# Interface substitutions in a minibinder against a Rhodospirillales Tat pathway signal sequence domain protein

Target sequence: MRGAGIFAAGIVYFAGASLAQTPAAEPAAPAPAAATAAEPISIELNKLEPQDKACRAYLVLSNPGGPDITDLKLDLILFSPEQIIERRIAVGLAPLPMGKTTVKLFDIDGQDCTKIGSVLINEVMACTGADGAVADCAKRITPTSRVNAKLFK

Starting minibinder, 94 residues: GFDFEEVLERIREFRRLIYEELPDYPGDPEEREDQFRRLDQAVWDAYEEAREEFGRNPYRFSREERRELRELLRELSRLYLELRRFIREYRRAQ

Predicted structure:
């Protein structure tokens, strides 16, 4: 418990009946729109699935705050459980419509799924919508993982 | 052939640049981004060169040499991650 400072701001009112002001509710000026925190663009590493000569990765994405994303490219760096770079890949994850959960999968050729300890979103190579670059896209990207391999930025 | 001492010297220089030079650089944002780009490329290239040597013919290396090369790859990977962490924190603070 934070130490509560007991500061009673004692307002000493003199018994003056000279408060002639009716407390009229002054029309509140509209508050300036507070800068809202950017809505997250969720990217979840949902599954790593062994294939014959590849590791298939499943990403679950959502962008409820919009806008629709028509081009989304990420530079990913895969680290082994021993924290050695295994691979660097670029993946395209568009389209990502606002309000829709989108599942994207891609194969990582020649990759053993058990050798992926973590995945770094190293750079957002493209993040655009109909009106151009999506504001604060890199900041809004919020990585999570449902598997032992971590997804982080 | 592969020169372990050359890579170790590059690693020492990268450590100096990342831990000592980057934090104290007073340059403007454009100079900082150019510095980031150059160092990113240099560390990545050193990693790729070492990785390619490891993969070209693993049987030309003794077991001890393979252990050493794996350790060099690990150190270069760690330095690259640290560099990317610094760049991310720098950009966030802008």
């Amino acid at each position: 418990m934070r130490g509560a400072g007991i500061f009673a701001a004692g307002i000493v009112y003199f018994a003056g009946a000279s408060l002639a002001q009716t407390p009229a509710a002054e029309p509140a000026a509209p508050a300036p729109a507070a800068a809202t925190a950017a809505e997250p663009i969720s990217i979840e590493l949902n599954k790593l699935e062994p294939q014959d000569k590849a590791c298939r990765a499943y990403l679950v994405l959502s962008n409820p705050g919009g806008p629709d994303i028509t081009d989304l490219k990420l530079d990913l760096i895969l680290f082994s459980p021993e924290q050695i770079i295994e691979r660097r890949i670029a993946v395209g994850l568009a389209p990502l419509p606002m309000g829709k959960t989108t599942v994207k999968l891609f194969d990582i050729d020649g990759q053993d799924c058990t050798k992926i300890g973590s995945v770094l979103i190293n750079e957002v190579m493209a993040c655009t919508g109909a009106d151009g670059a999506v504001a604060d896209c890199a900041k809004r990207i919020t990585p999570t993982s449902r598997v032992n391999a971590k997804l982080f930025k | 052939g592969f020169d372990f001492e050359e890579v170790l010297e590059r690693i020492r220089e990268f450590r100096r640049l990342i831990y000592e030079e980057l934090p104290d650089y007073p340059g403007d944002p454009e100079e900082r981004e150019d510095q980031f780009r150059r160092l990113d490329q240099a560390v990545w290239d050193a990693y790729e060169e070492a990785r390619e040597e490891f993969g070209r013919n693993p049987y030309r290396f003794s077991r001890e040499e393979r252990r050493e090369l794996r350790e060099l790859l690990r150190e270069l990977s760690r330095l690259y991650l640290e560099l990317r962490r610094f760049i991310r924190e720098y950009r966030r603070a802008q």

The site on this Tat pathway signal sequence domain protein combines strands and loops. The strands present hydrophobic Ile77, Phe79, Leu120 and Phe152 alongside polar Glu86, Arg87, Arg88, Asn122 and Glu123. The loops contribute Glu82, Gln83, Ile84, Ile85 and Lys153. The starting binder meets this surface with Trp44 and Tyr47 of helix 2 and with Arg74, Ser77, Tyr80, Leu81, Arg84 and Arg88 of helix 3.

Nothing here is measured experimentally: all structures and changes in binding are computed predictions. Each mutant carries substitutions in the binder and is built from, and compared with, the best design so far, called the incumbent.

## 1. Leu81 to Arg and Arg84 to Leu

In helix 3, Leu81 rests against target Phe79 and Phe152, while Arg84 hydrogen-bonds to the side chain and backbone of target Asn122. Replacing both greatly reduces predicted binding, and the starting design remains the incumbent.

Arg81 trades target Phe152 for Gln83, and Leu84 touches target Leu120 and Asn122 without hydrogen bonding. Binder Tyr80 also loses its bond to target Asn122. New contacts, including a salt bridge from binder Asp40 to target Arg88, apparently fail to compensate, but this mutant cannot apportion the loss between its substitutions.

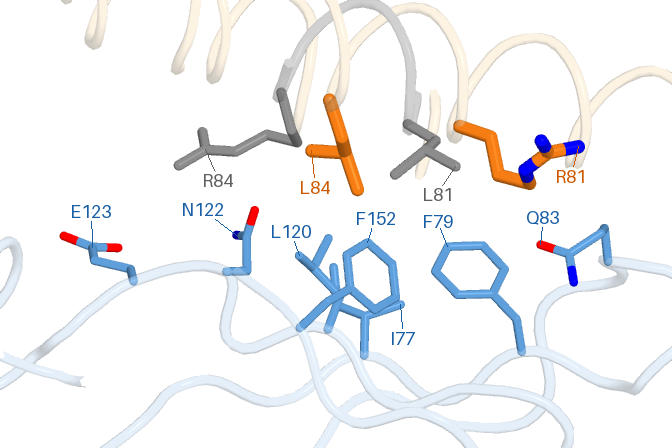
Leu81 to Arg and Arg84 to Leu, with old side chains in gray, new ones in orange and target residues, including Phe79, Asn122 and Phe152, in blue. These views use one predicted model apiece and draw its polar contacts as dashes; a bond that most other predictions lack is treated as absent in the text.

## 2. Arg70 to Met and Leu81 to Tyr

Arg70 of helix 3 only grazes target Ile84, whereas Leu81 lies against target Phe79 and Phe152. Predicted binding is sharply reduced, and neither substitution is kept.

Met70 makes no lasting target contact. Tyr81 retains both phenylalanines and adds target Gln83, but binder Arg84 loses a hydrogen bond to target Asn122. The larger ring may disturb the neighboring fit, although its effect is not isolated.

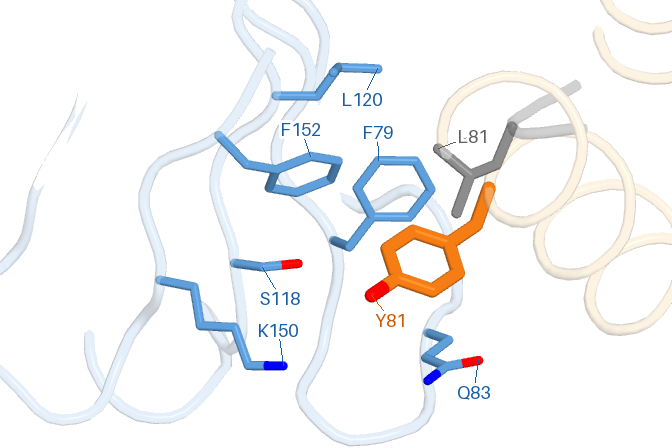
Leu81 to Tyr beside target Phe79, Gln83 and Phe152.

## 3. Ser77 to Ile and Arg84 to Asn

Ser77 of helix 3 sits against target Ile84 and Ile85 and hydrogen-bonds to the latter's backbone; Arg84 bonds to target Asn122. This mutant shows greatly reduced predicted binding and is discarded.

The complex cannot be modelled reliably, so the new contacts are unknown. Isoleucine adds bulk and lacks a hydroxyl, while asparagine has less reach than arginine. Either change could contribute.

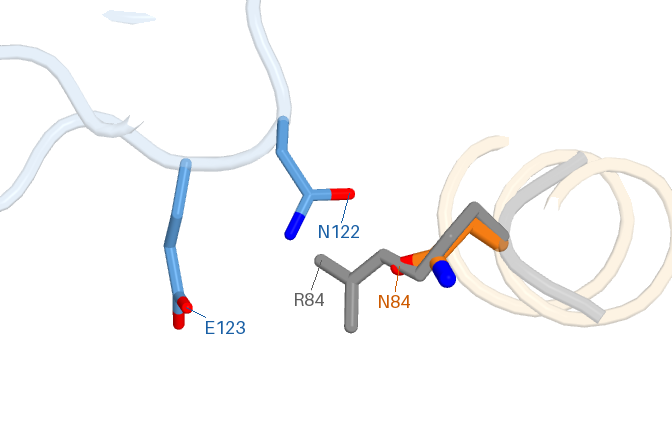
Arg84 to Asn, with the mutant superimposed on the earlier design's pose, near target Asn122 and Glu123.

## 4. Arg84 to Tyr and Arg88 to Trp

Binder Arg84 engages target Asn122, and binder Arg88, a helical turn later, touches target Lys153 and bonds to its backbone. With aromatic residues at both positions, predicted binding is strongly reduced. The incumbent stands.

No dependable binding arrangement emerges. Loss of the bond to target Lys153 or difficulty accommodating the rings could be responsible, and the substitutions cannot be judged separately.

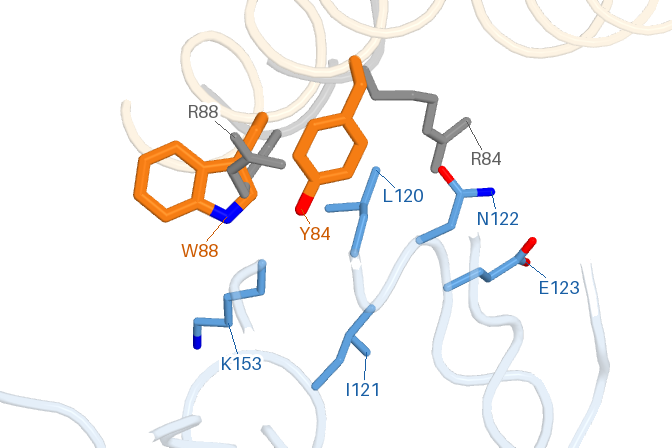
Arg84 to Tyr and Arg88 to Trp, with target Leu120, Asn122 and Lys153.

## 5. Trp44 to Tyr

From helix 2, Trp44 leans on target Ile85 and Arg88. Tyrosine in its place reduces predicted binding, so the incumbent is retained.

Tyr44 touches the same target residues, leaving no clear explanation in the contacts. Its smaller ring may cover them less well in this setting.

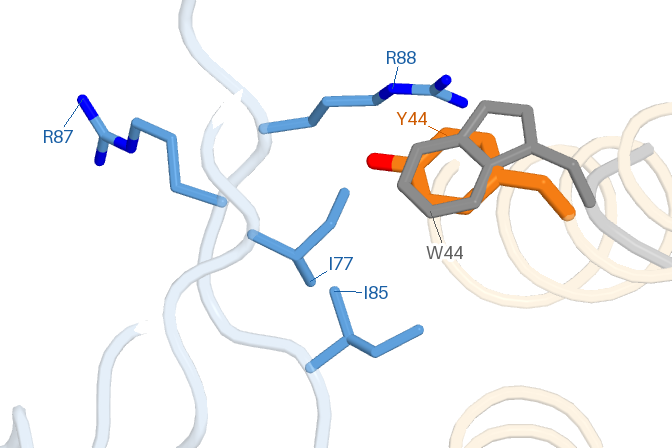
Trp44 to Tyr, with target Ile77, Ile85, Arg87 and Arg88.

## 6. Tyr80 to Phe

Tyr80 of helix 3 lays its ring against target Ile77 and Ile85 and hydrogen-bonds to target Asn122. Predicted binding is greatly reduced by the substitution, which is dropped.

The mutant has no reliable placement on the target. Because phenylalanine lacks only the hydroxyl, the bond to target Asn122 probably helps to position the binder.

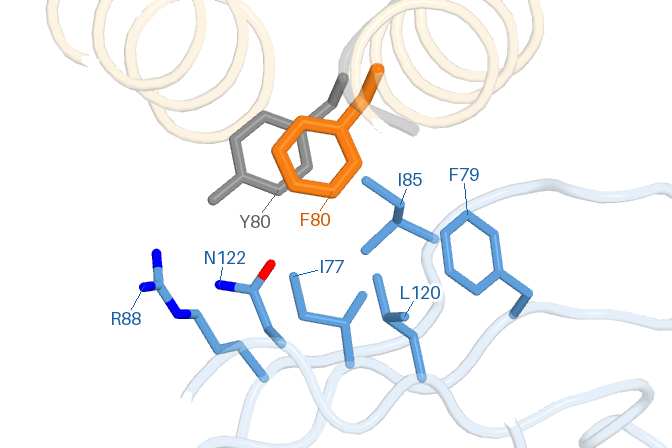
Tyr80 to Phe among target Ile77, Ile85 and Asn122.

## 7. Ser77 to Ala

Ser77 nestles against target Ile84 and Ile85, bonding to the Ile85 backbone. Alanine leaves predicted binding severely reduced, and serine stays.

The modelled arrangement is again uncertain. Alanine is small and favors helices, so loss of the hydroxyl is a likelier cause than crowding. The same loss may have contributed in mutant 3.

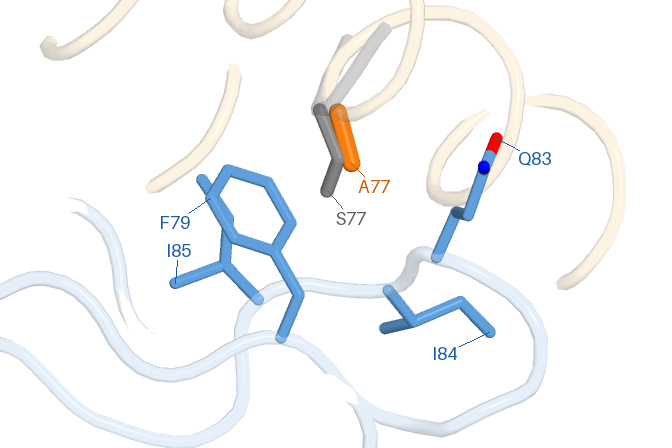
Ser77 to Ala beside target Gln83, Ile84 and Ile85.

## 8. Leu81 to Phe

Leu81 offers an aliphatic surface to target Phe79 and Phe152. With phenylalanine here, predicted binding is reduced, and the mutant is set aside.

Phe81 contacts target Phe79 and Gln83, and the binder shifts. Binder Trp44 reaches target Ile77 and binder Arg88 reaches target Phe152, but binder Tyr47 and Arg84 lose their bonds to the target backbone. The ring seems to fit only at the cost of contacts elsewhere.

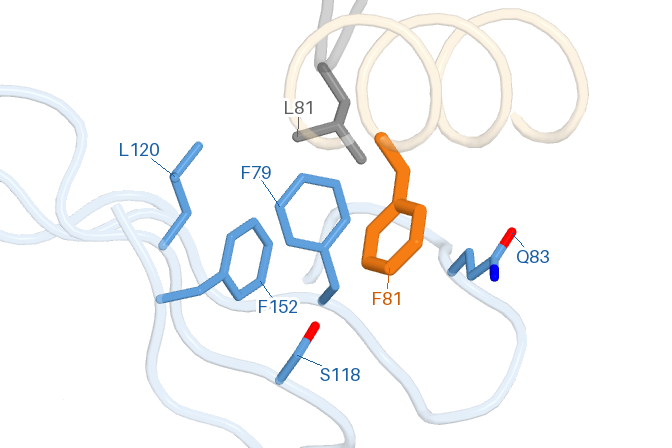
Leu81 to Phe, with target Phe79, Gln83 and Phe152.

## 9. Leu81 to Arg

Leu81, the partner of target Phe79 and Phe152, now becomes arginine with no accompanying substitution. The result is reduced predicted binding, and the starting design remains the incumbent.

Arg81 keeps both phenylalanine contacts and hydrogen-bonds to target Gln83, so the contacts alone do not explain the decline. Placing a charge by a hydrophobic patch may carry a cost. The loss is smaller than in mutant 1, suggesting that Arg84 to Leu added to it there.

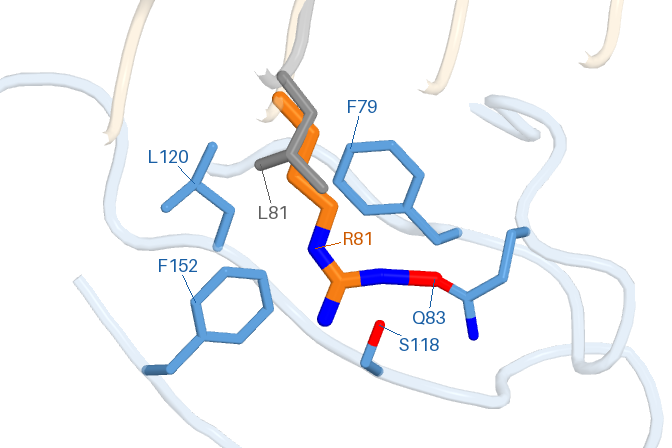
Leu81 to Arg near target Phe79, Gln83 and Phe152.

## 10. Tyr47 to Val

Tyr47 of helix 2 touches target Ile85 and hydrogen-bonds to its backbone. Predicted binding is improved, and the Val47 mutant becomes the incumbent.

Val47 preserves the nonpolar contact but gives up the hydrogen bond. Binder Arg51, one turn along, now bonds to the backbone of target Ile85 and Glu86. The smaller side chain plausibly gives this arginine access to the backbone carbonyls.

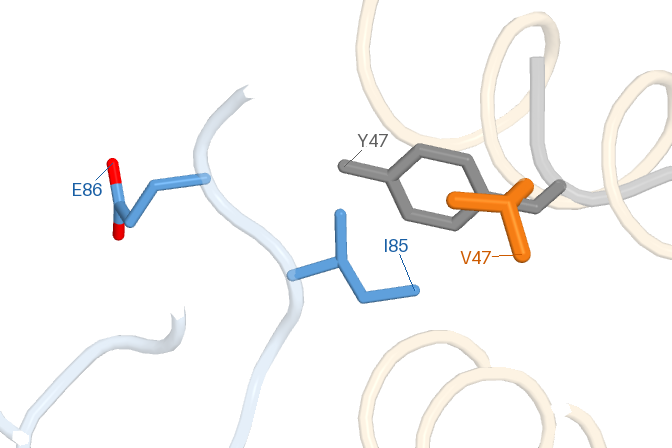
Tyr47 to Val beside target Ile85 and Glu86.

## 11. Tyr80 to Arg

In the Val47 incumbent, Tyr80 still spans target Ile77, Ile85 and Asn122. Arginine at this position greatly reduces predicted binding and is not carried forward.

The new contacts cannot be assigned with confidence. Arginine can donate hydrogen bonds, but its flexible, charged chain is probably a poor replacement for a ring lying on isoleucines.

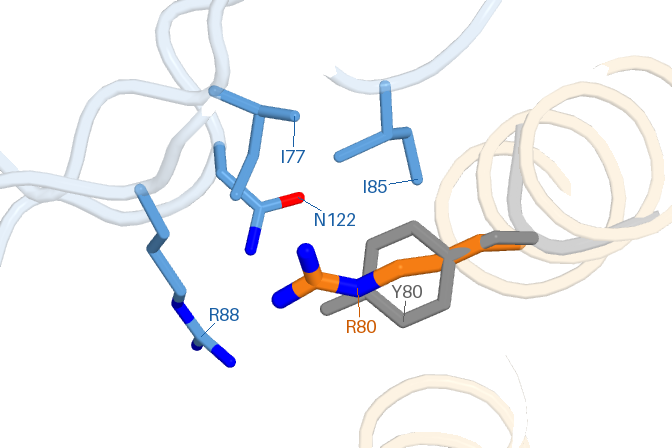
Tyr80 to Arg, overlaid on the earlier design's pose, with target Ile77, Ile85, Arg88 and Asn122.

## 12. Tyr80 to Gln

A neutral amide replaces the Tyr80 side chain, which covers target Ile77 and Ile85 and bonds to target Asn122. Predicted binding is sharply reduced, leaving the incumbent in place.

No trustworthy complex results. Together, the phenylalanine, arginine and glutamine mutants suggest that this position needs both the aromatic ring and the hydroxyl at its tip.

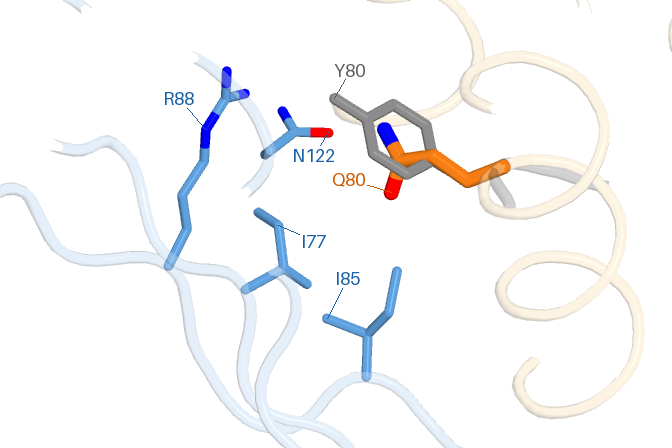
Tyr80 to Gln, overlaid on the earlier design's pose, with target Ile77, Ile85, Arg88 and Asn122.

## 13. Leu81 to Arg

Leu81 contacts target Phe79 and Phe152 in the Val47 incumbent as well. This time arginine leaves predicted binding essentially unchanged, and leucine is retained.

Arg81 touches both rings, presumably through its methylene groups, without the bond to target Gln83. The contacts do not reveal why it is tolerated better than in mutant 9, but in neither setting does it offer an advantage.

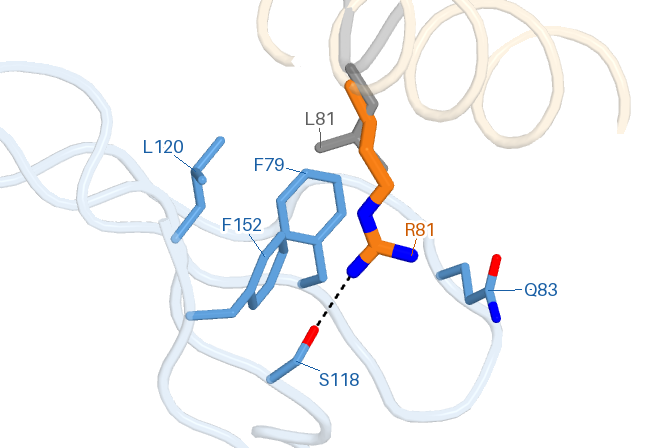
Leu81 to Arg, with target Phe79, Leu120 and Phe152.

## 14. Arg91 to Leu

Near the end of helix 3, Arg91 forms a salt bridge with target Glu123. Predicted binding is about the same after substitution, so the incumbent keeps Arg91.

Leu91 has no persistent target partner. The binder shifts, and its Arg84 also loses a salt bridge to target Glu123. These charge pairs appear to contribute little overall, perhaps because water competes for them.

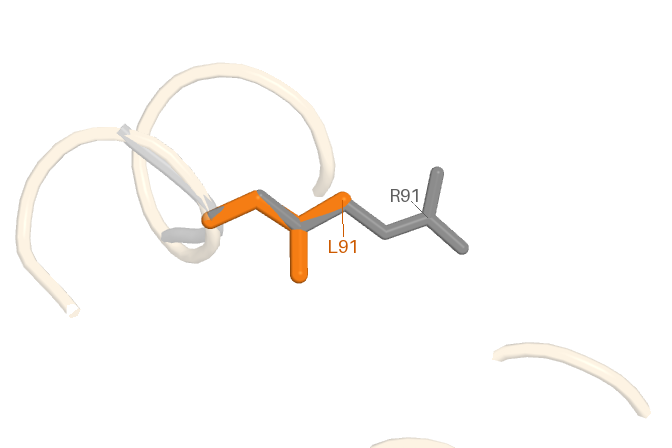
Arg91 to Leu, with the old binder superimposed on the new pose and no target residue near enough to be drawn.

## 15. Trp44 to Tyr

With Val47 present in the binder, Trp44 contacts target Ile77, Ile85 and Arg88. Tyrosine improves predicted binding, giving a new incumbent with Tyr44 and Val47.

Tyr44 keeps these partners and adds a hydrogen bond to the backbone of target Arg88, while binder Arg84 gains packing against target Glu123. The bond is absent in mutant 5, where the same substitution reduces predicted binding. The backgrounds differ only at binder position 47, so valine probably lets Tyr44 settle where its hydroxyl is useful.

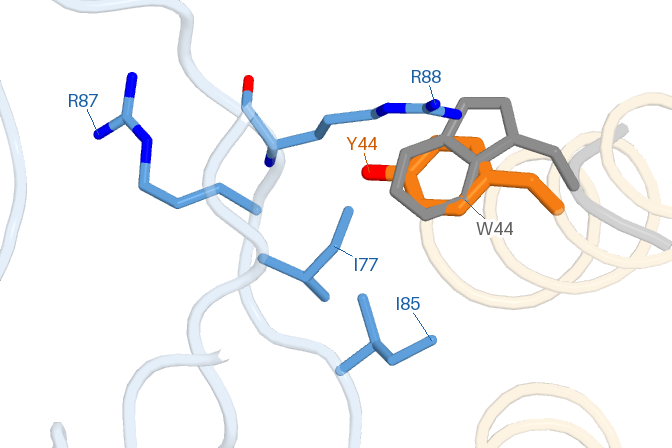
Trp44 to Tyr among target Ile77, Ile85, Arg87 and Arg88.

## 16. Leu8 to Arg and Arg84 to Phe

Leu8 of helix 1 makes no regular target contact. Arg84 touches target Leu120, hydrogen-bonds to target Asn122 and forms a salt bridge with target Glu123. Predicted binding is improved, and both substitutions join the incumbent.

Arg8 likewise lacks a stable target partner. Phe84 lies against target Leu120, Asn122 and Lys153, and binder Tyr44 gains contact with target Arg87. Aromatic packing may outweigh the lost polar bonds, although an indirect effect of Arg8 cannot be excluded. The earlier leucine, asparagine and tyrosine at binder position 84 each accompanied another interface substitution, so they do not show that arginine is required.

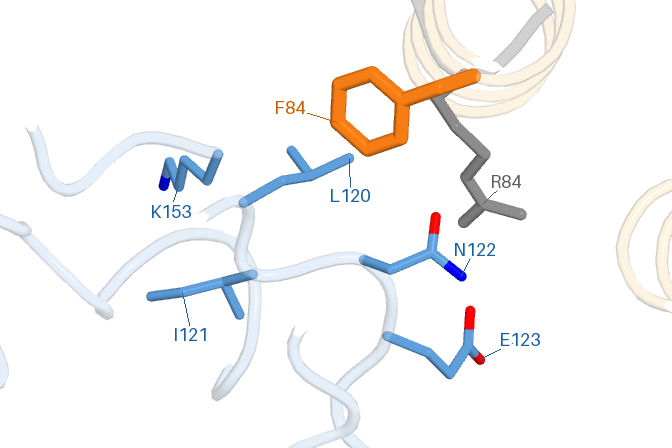
Arg84 to Phe, with target Leu120, Asn122, Glu123 and Lys153.

## 17. Val43 to Ile

Val43 lies in helix 2 and does not consistently touch the target. With isoleucine, predicted binding is effectively unchanged, and the substitution is not adopted.

Ile43 is no more engaged, so its extra carbon probably adds nothing to the interface.

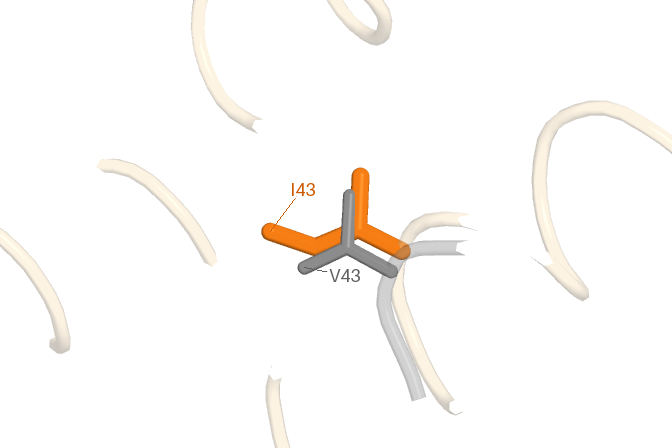
Val43 to Ile, with no target residue close enough to be drawn.

## The final design

The best design overall is mutant 16, carrying Leu8 to Arg, Trp44 to Tyr, Tyr47 to Val and Arg84 to Phe. Its predicted binding is greatly improved over the start, and its interface is modelled with confidence.

Final sequence: GFDFEEVRERIREFRRLIYEELPDYPGDPEEREDQFRRLDQAVYDAVEEAREEFGRNPYRFSREERRELRELLRELSRLYLELFRFIREYRRAQ

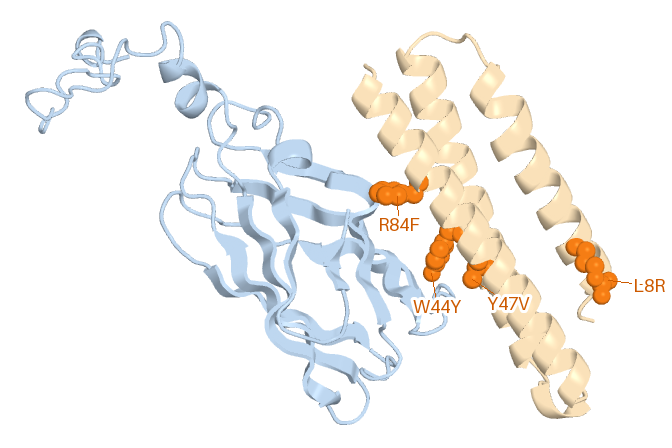
The whole final complex, with the target in pale blue, the binder in pale orange and side chains that differ from the start as orange spheres.

## What the target wants from a binder

The predictions favor a binder that covers the target's hydrophobic side chains while hydrogen-bonding to nearby backbone. The clearest preferences are in helix 3: a small hydroxyl-bearing Ser77 against the target Ile85 backbone, and Tyr80 to link target Ile77 and Ile85 with Asn122. Binder Leu81 suits target Phe79 and Phe152. Binder Phe84 fits against target Leu120, Asn122 and Lys153, though it is assessed only together with Arg8.

In helix 2, the predictions favor compact Val47, with Arg51 bonding to the backbone of target Ile85 and Glu86. Tyr44 is preferred to tryptophan only once that valine is present. The modelled interface also includes binder Arg74 and Arg88, bonded to the backbone of target Glu82 and Lys153 respectively, and binder Asp40, paired with target Arg88 and Asn122, although none is substituted alone.

Little changes in predicted binding on enlarging binder Val43 to isoleucine or giving up the salt bridges to target Glu123. The predictions argue against aromatic rings at binder position 81, where arginine is at best neutral, and most strongly against removing the hydroxyl of Ser77 or either the ring or the hydroxyl of Tyr80.